# A nanobody at the surface of a MerR-type domain

The target is an HTH merR-type domain-containing protein from Eubacteriales: MNREEIILRYQLSEDLLDAYLALGFQENNREDLELWMTLKQIGFDQNEMKTYMLLSKQAERTQGCRLKMLQKQRVKLLDEIHRGQACLDKVDYLKHMLQKERQLG

The starting binder is a nanobody (VHH): QVQLQESGGGLVQAGGSLRLSCAVSGSGGFFLFRDWYRQAPGKQRELVASLIVEDFIEYADSVKGRFTITRDNAKNTVYLQMNSLKPEDTAVYYCHAQQYDPDSGGKSTDYWGQGTQVTVSS

Predicted starting complex, target first:
């Protein structure tokens, strides 16, 4: 897969692909590319992505470190879900009030 | 060539403190691990403290709260501050580093110092 095909398939910016390659990872390693993109999709910043990839090179020594990174991100995502639910409640309230307005008209 | 040089070992009474140093020469490369190990007589070498990708610090349970690993990047040096020393901390202490080279296809190379003796008397 060439550079342009990788960018299109994984929806990578050129900067993100360049960062991946600068760490010594290969363009033809599908598992590493999929991990790189998964880390972006779950909301890691570029430094967190680089750190996680480097830790994965020494998988047996770094399981604890990688788990801590993922648990921290899990907490952040749960907080985002809670905030989204609160916003959805406000939307539902405004929809209810609008539906009442239409019934009185 | 990366070379590691330990210093700071010696004889100390129980409850005392020592600071070990590990200077790196021959390269300013990137390290996945910068570690302290120790080996007591008749025992296997064990990991004591680890600085992992400059971001994570891990300690053996037996030294948590008493030992602190730190670094000085300007001096290319890693330290192990050992407080509240006990006779069971007596060992040869080794520094270890694993260098990662992204330009050589991501190769990792391990380097070891020659060790420094720490003796804790009761």
């Amino acid at each position: 897969m060439n550079r342009e095909e990788i960018i299109l398939r994984y929806q990578l910016s050129e900067d993100l692909l360049d960062a991946y390659l600068a760490l010594g990872f290969q363009e033809n390693n599908r598992e590493d590319l999929e991990l790189w993109m998964t880390l972006k999709q779950i909301g890691f910043d570029q430094n967190e992505m680089k750190t996680y990839m480097l830790l994965s090179k020494q998988a047996e020594r770094t399981q604890g470190c990688r788990l801590k990174m993922l648990q921290k991100q899990r907490v952040k995502l749960l907080d985002e879900i809670h905030r989204g639910q609160a916003c959805l409640d406000k939307v539902d309230y405004l929809k209810h009030m609008l539906q009442k307005e239409r019934q009185l008209g | 060539q990366v070379q590691l040089q330990e210093s700071g070992g010696g004889l100390v009474q129980a409850g005392g403190s020592l600071r070990l140093s590990c200077a790196v020469s021959g390269s300013g490369g990137f390290f996945l691990f910068r570690d302290w190990y120790r080996q007591a007589p008749g025992k296997q070498r064990e990991l004591v403290a680890s600085l992992i990708v400059e971001d994570f610090i891990e300690y053996a349970d037996s030294v948590k709260g008493r030992f602190t690993i730190t670094r000085d990047n300007a001096k290319n040096t890693v330290y192990l501050q050992m407080n509240s020393l006990k006779p069971e901390d007596t060992a040869v202490y080794y520094c270890h580093a694993q260098q990662y080279d992204p330009d050589s296809g991501g190769k990792s190379t391990d380097y070891w110092g020659q060790g420094t003796q720490v003796t804790v008397s009761s």

The site includes target residues A22 to Q26, where a helix runs into a loop, and a mostly helical stretch from T51 to M69. It offers nonpolar side chains, such as L23, L54, L55 and M69, alongside polar Q58 and positively charged K57 and R61. Residues are numbered sequentially along each chain, without an antibody numbering scheme. However reasonable they look, all structures and binding effects here are computed, not measured.

Each mutant is made from, and compared with, the working design, meaning the best one so far.

## Around target R61 and the neighbouring helix surface

What follows from S to T at position 50 in CDR2, with G to E at position 106 in CDR3? Predicted binding is about the same, and the starting design stays. Threonine keeps serine's hydroxyl and its hydrogen bond to target R61. Position 106 goes from grazing target K57 to having no steady partner, and binder F56 loses contact with target L55.

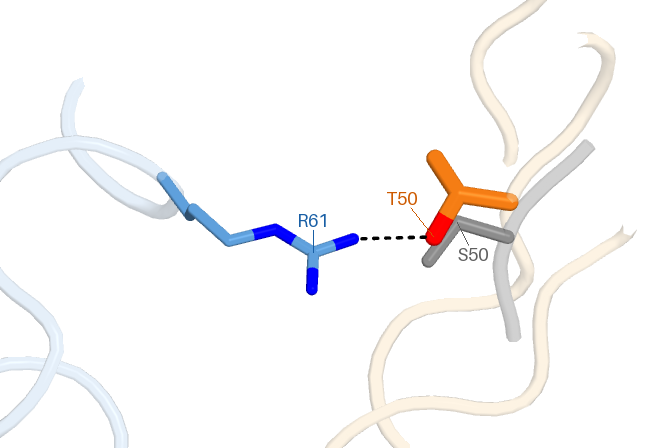
S to T at position 50 beside target R61, with the old side chain gray, the new one orange and the target blue. The close-ups each come from a single predicted structure, whose polar contacts are dashed; only those that persist from model to model count as bonds in the text.

How does a mutant fare with F to Q at position 33, F to L at position 56 and P to M at position 102, one in each CDR? It is predicted to bind far more weakly and is dropped. Originally, binder F33 rests on target Q58, R61 and T62, binder F56 on target L55, C65 and M69, and binder P102 on target L23. The mutant cannot be placed reliably, so lost aromatic packing is only a possible cause.

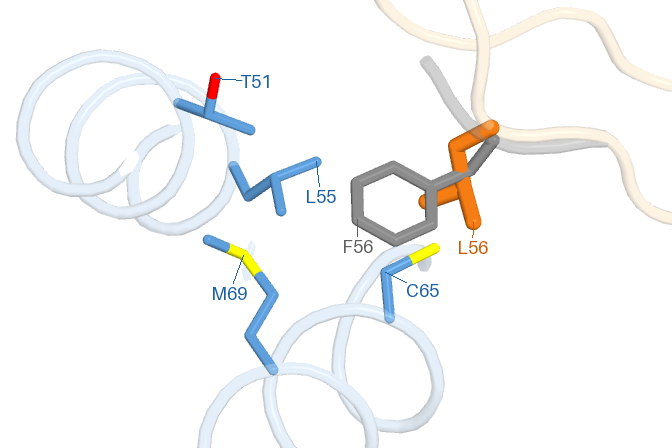
F to L at position 56, overlaid on the earlier pose, with target T51, L55, C65 and M69.

What about F to E at position 33, F to I at position 56 and G to Q at position 106? Predicted binding is far weaker, and none is kept. Again both aromatic rings are gone and no dependable binding geometry emerges. Glutamate might seem a good partner for target R61, but it does not rescue this combination.

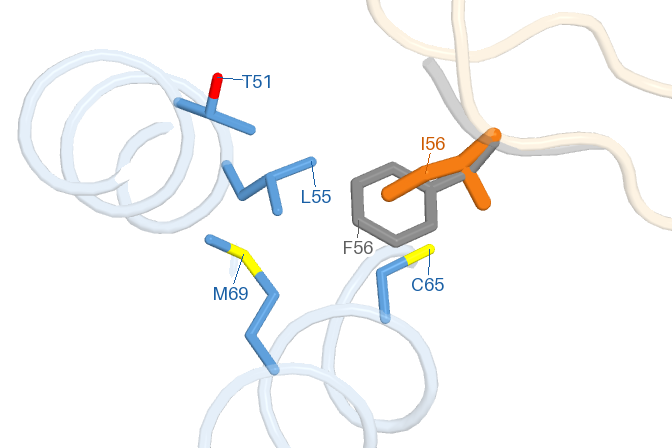
F to I at position 56, overlaid on the earlier pose, with target T51, L55, C65 and M69.

What does F to L at position 33 do alone? The mutant is predicted to bind worse, so phenylalanine stays. Leucine still lies against target Q58 and R61 but no longer reaches T62. Being hydrophobic is apparently not enough here, and the broad, flat ring probably covers this surface better.

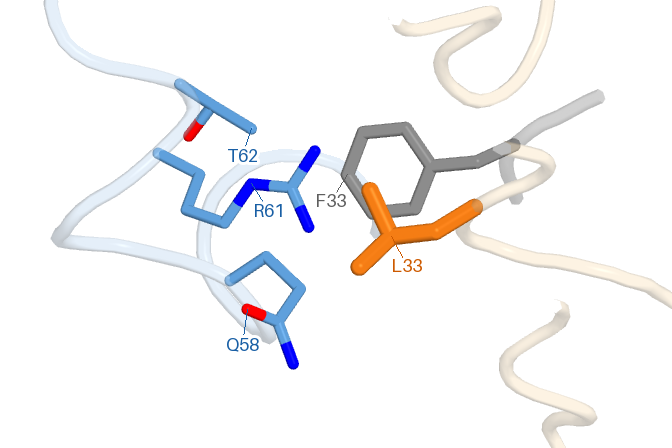
F to L at position 33, with target Q58, R61 and T62.

## From the target's G24 loop to L54 and Q58

What happens in CDR3 with Y to R at position 100 and S to Q at position 108? The modelled interaction gets stronger, and both substitutions enter the working design. Tyrosine hydrogen-bonds to the backbone of target L23 and leans on target L54 and K57. Arginine, with several hydrogen-bond donors, bonds to the backbones of target L23 and G24 and lies against target F25. At position 108, serine only brushes target Q58, whereas the longer glutamine bonds to the backbone of target K57.

Elsewhere, binder F30 shifts from target L54 to L23, while binder V53 and Q98 gain packing on target L54 and Q58, respectively. The added backbone bonds may explain the gain, but neither substitution can be credited alone.

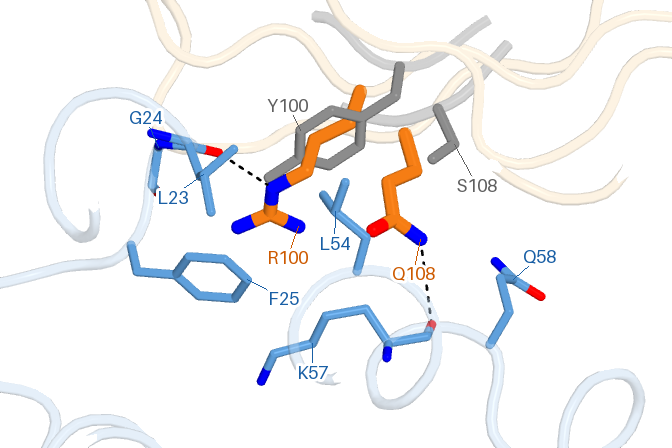
Y to R at position 100 and S to Q at position 108, with target L23, G24, F25, L54, K57 and Q58.

How does L to I at position 32, in CDR1, compare? This mutant is predicted to bind more tightly and becomes the working design. Leucine by now rests on target Q58, while isoleucine touches both Q58 and L54 of the target. The two side chains are the same size, so branching closer to the backbone probably gives a better fit.

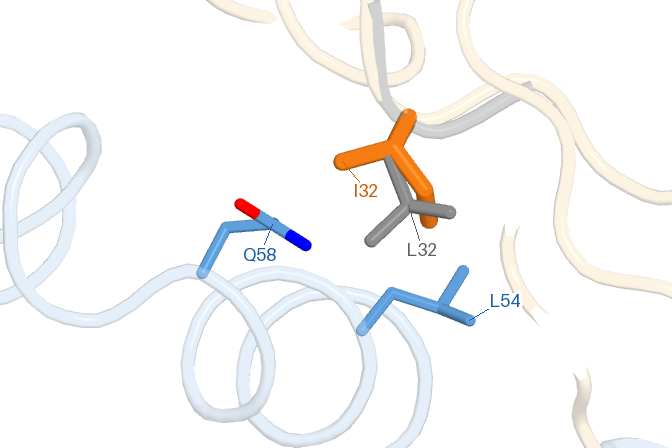
L to I at position 32, with target L54 and Q58.

## The binder's loops across target L23, R61 and M69

What comes of D to Q at position 35 in CDR1, with P to K at position 102 in CDR3? The mutant is far inferior by the score and is discarded. The aspartate's salt bridge to target R61 becomes a hydrogen bond from a neutral side chain. Lysine gives up proline's packing on target L23 and only skims target A22 and G24.

Binder F33 also loses target T62, and binder Q98 loses its hold on target Q58, although binder Q108 gains a hydrogen bond there. Either the missing charge or the missing proline could be responsible.

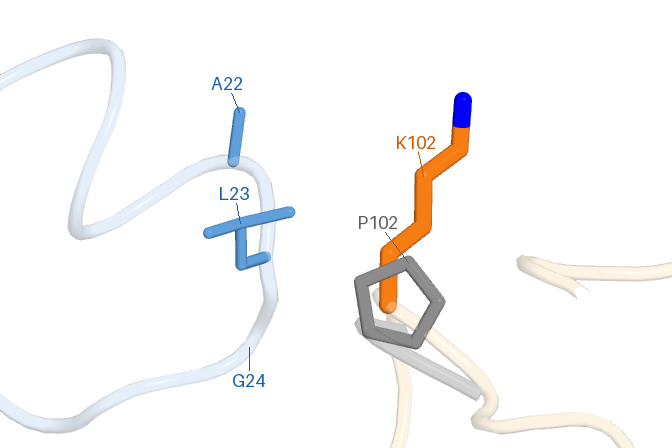
P to K at position 102, with target A22, L23 and G24.

What is the effect of F to W at position 56, in CDR2? Predicted binding is weaker, so phenylalanine remains. Both rings sit against target C65, K68 and M69, and the local contacts do not explain the difference. Binder I32 loses target Q58, which suggests that the larger ring may shift the nanobody.

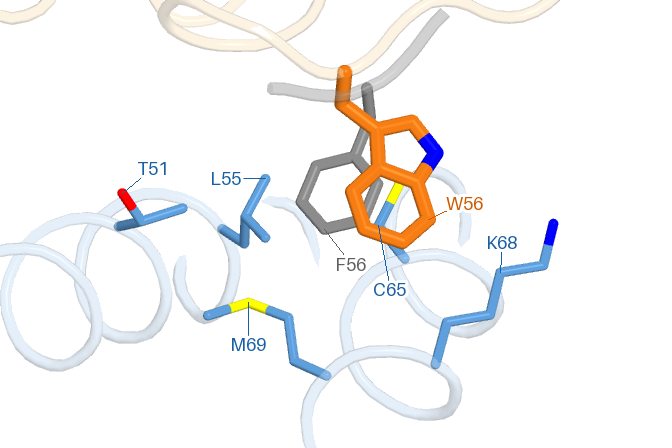
F to W at position 56, with target T51, L55, C65, K68 and M69.

Where do F to S at position 33 and R to Q at position 100 lead? The modelled interaction gets far weaker, and the pair is rejected. No trustworthy pose results. Serine is probably too small to cover target Q58, R61 and T62, and glutamine may lack arginine's reach to the backbone of target L23 and G24.

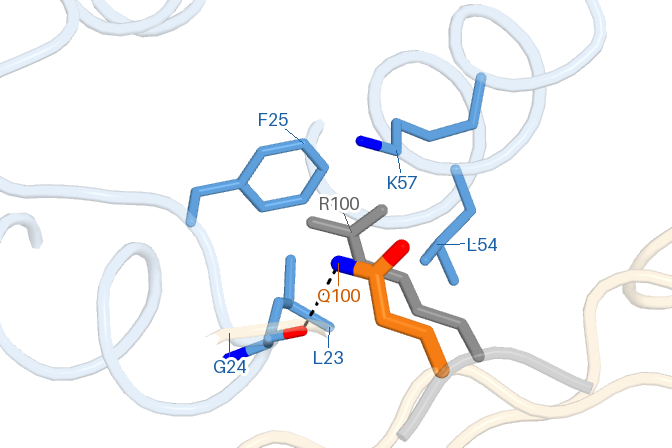
R to Q at position 100, with target L23, G24, F25, L54 and K57.

And I to G at position 32, with G to S at position 105 in CDR3? The mutant is predicted to bind far worse and is set aside. Its placement is uncertain, but glycine has no side chain to replace isoleucine against target L54 and Q58. Binder G105 only grazes target G24 and Q26, though serine there could also alter the loop's shape.

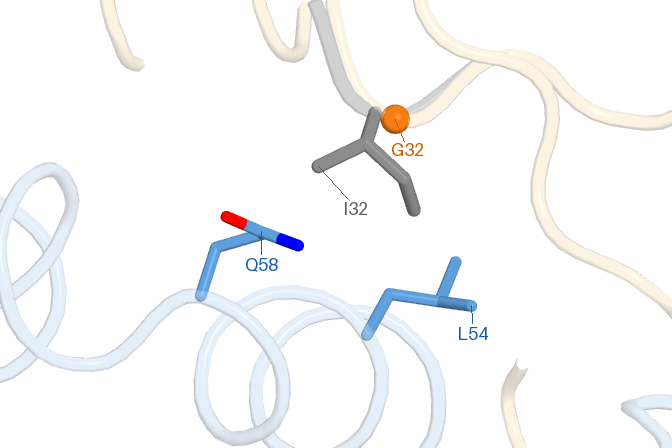
I to G at position 32, overlaid on the earlier pose, with target L54 and Q58.

What results from D to T at position 35 and P to I at position 102? Predicted binding is far weaker, and neither is retained. Threonine hardly reaches target R61, so the salt bridge is gone. Isoleucine, although nonpolar, trades proline's packing on target L23 for glancing contact with target A22, L23 and G24. Binder I32 and Q98 also stop packing against target Q58.

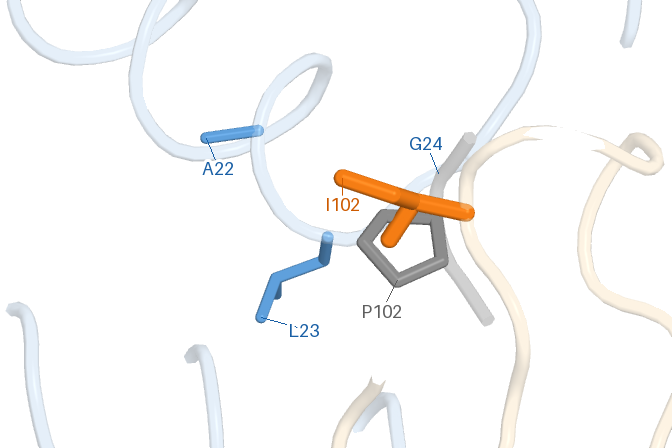
P to I at position 102, with target A22, L23 and G24.

## The edge near target A22 and positions off the contact surface

How do F to Y at position 30 in CDR1 and I to T at position 57 in CDR2 fare? The mutant is about level by the score, so the working design stands. Tyrosine preserves the ring's contacts with target L23 and L54 and adds a hydrogen bond to the backbone of target A22. That bond may merely replace one to water. Binder position 57 has no lasting target contact in either form.

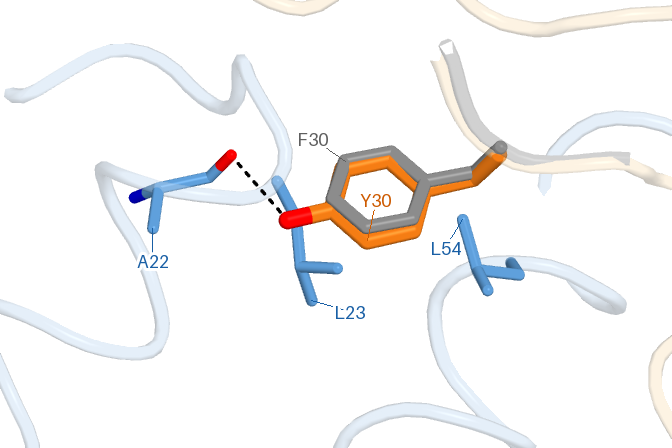
F to Y at position 30, with target A22, L23 and L54.

What does D to E at position 103, in CDR3, do? Predicted binding is essentially unchanged, and aspartate stays. Neither side chain engages the target steadily and the charge is the same, so the extra length probably has little to act on.

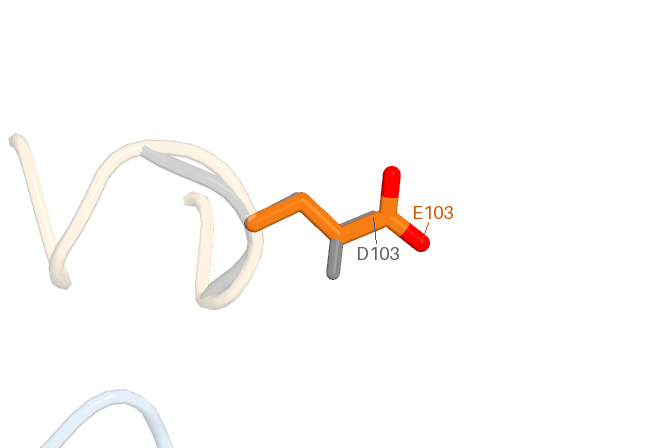
D to E at position 103, with no target residue near enough to draw.

## The polar contacts at target R61 and Q58, and their surroundings

What if D to S at position 35 accompanies P to I at position 102? The mutant is predicted to bind far more weakly and is not kept. Serine leaves only faint contact with target R61 in place of the salt bridge, and isoleucine again skims target A22, L23 and G24. Packing of binder F33 on target T62 and binder Q98 on target Q58 disappears. With both positions changing together, their shares of the loss cannot be separated.

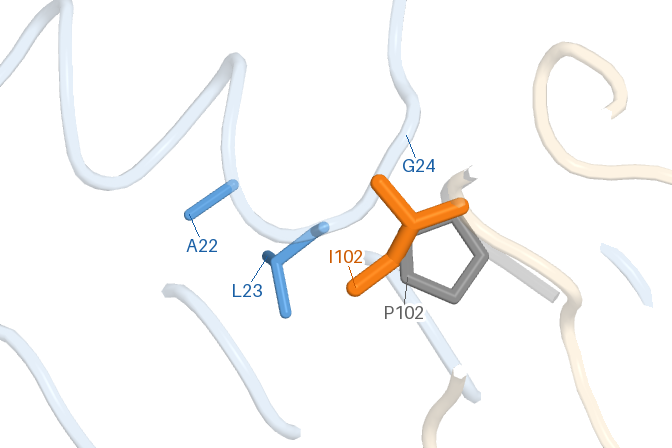
P to I at position 102, with target A22, L23 and G24.

How does S to Q at position 50 turn out? The modelled interaction becomes far weaker, so serine stays. Its hydrogen bond to target R61 is lost in the mutant, as is the salt bridge from binder D35. Binder F33 and Q98 also lose packing on target T62 and Q58, respectively. Since threonine is tolerated, this position seems to need a short hydroxyl side chain, with glutamine crowding the arrangement around the arginine.

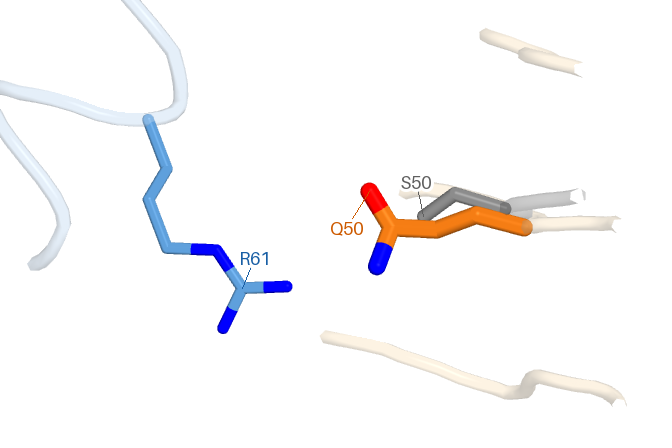
S to Q at position 50, with target R61.

What about D to E at position 35, R to K at position 100 and G to I at position 105? This mutant is far inferior by the score and is dropped. Both charges are preserved, yet no reliable pose is found. The bonds to target R61 and to the backbone of target L23 and G24 may depend on side-chain shape, or isoleucine may distort CDR3.

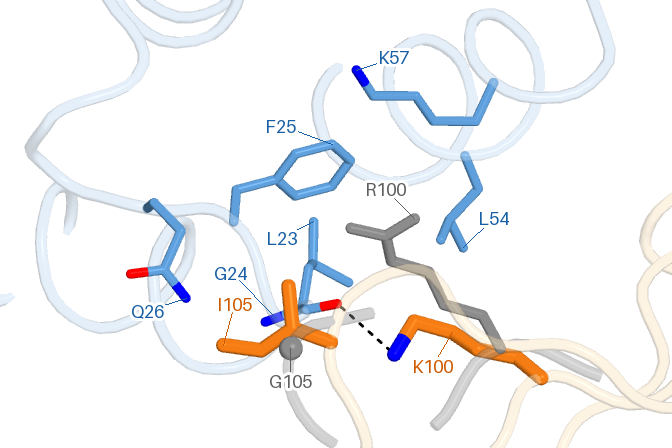
R to K at position 100 and G to I at position 105, with target L23, G24, F25, Q26, L54 and K57.

What follows from F to I at position 30, D to L at position 55 and Q to L at position 98, one in each CDR? The mutant is predicted to bind better, and all three are carried forward. Isoleucine keeps the packing on target L23 and L54. Binder D55, which starts out hydrogen-bonded to target T51, has no steady partner by now, and its replacement only brushes that threonine.

Binder L98 still lies against target Q58 without glutamine's hydrogen bond, and binder V53 loses target L54. These contacts do not explain the gain, though leucines may cost less to withdraw from water than the polar groups they replace.

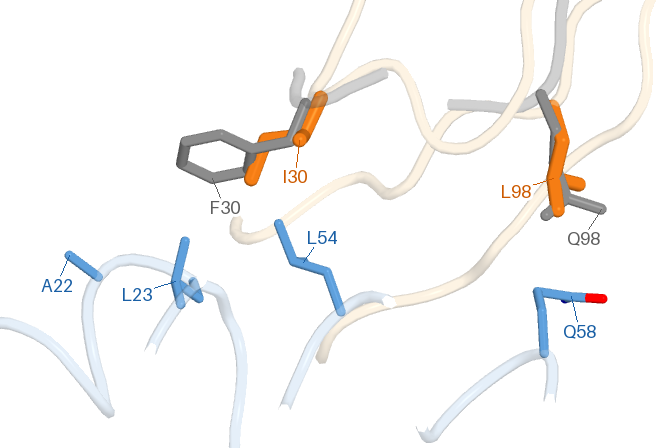
F to I at position 30 and Q to L at position 98, with target A22, L23, L54 and Q58.

## The whole interface

This mutant is the best design overall, with a confidently modelled interface and far stronger predicted binding than the start: QVQLQESGGGLVQAGGSLRLSCAVSGSGGIFIFRDWYRQAPGKQRELVASLIVELFIEYADSVKGRFTITRDNAKNTVYLQMNSLKPEDTAVYYCHALQRDPDSGGKQTDYWGQGTQVTVSS

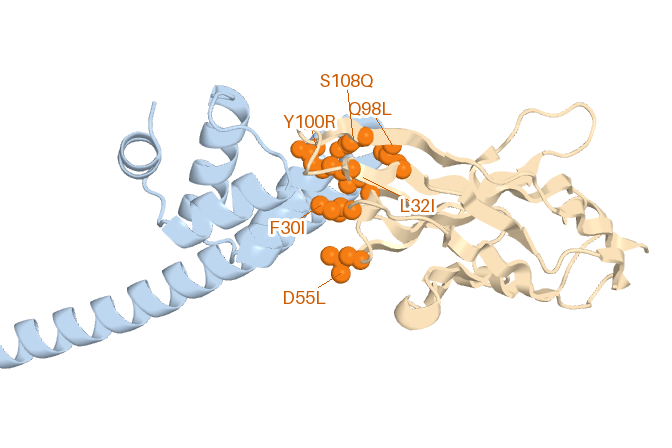
The final complex, with the target pale blue, the binder pale orange and side chains that differ from the start as orange spheres.

The predictions favor a binder that surrounds target R61 with an aromatic ring at position 33, a small hydroxyl side chain at 50 and an aspartate at 35, although that aspartate is never varied alone. They favor phenylalanine at binder position 56 against target C65 and M69, and isoleucine at 32 against target L54. Binder I52 and V53, never varied, add packing on target C65 and L55, respectively.

On the evidence of combined substitutions, they also favor binder R100 bonding to the backbone of target L23 and resting on target F25, along with binder P102 against target L23. Binder position 30 accepts aromatic or branched nonpolar side chains, and leucine suits position 98 beside target Q58.

For predicted binding, the things to avoid are removing the ring at binder position 33, enlarging the ring at 56 and putting glutamine at 50. Combinations that strip the side chain from position 32, or replace binder D35, R100 or P102, are also disfavored, even in the mutant that conserves the charges.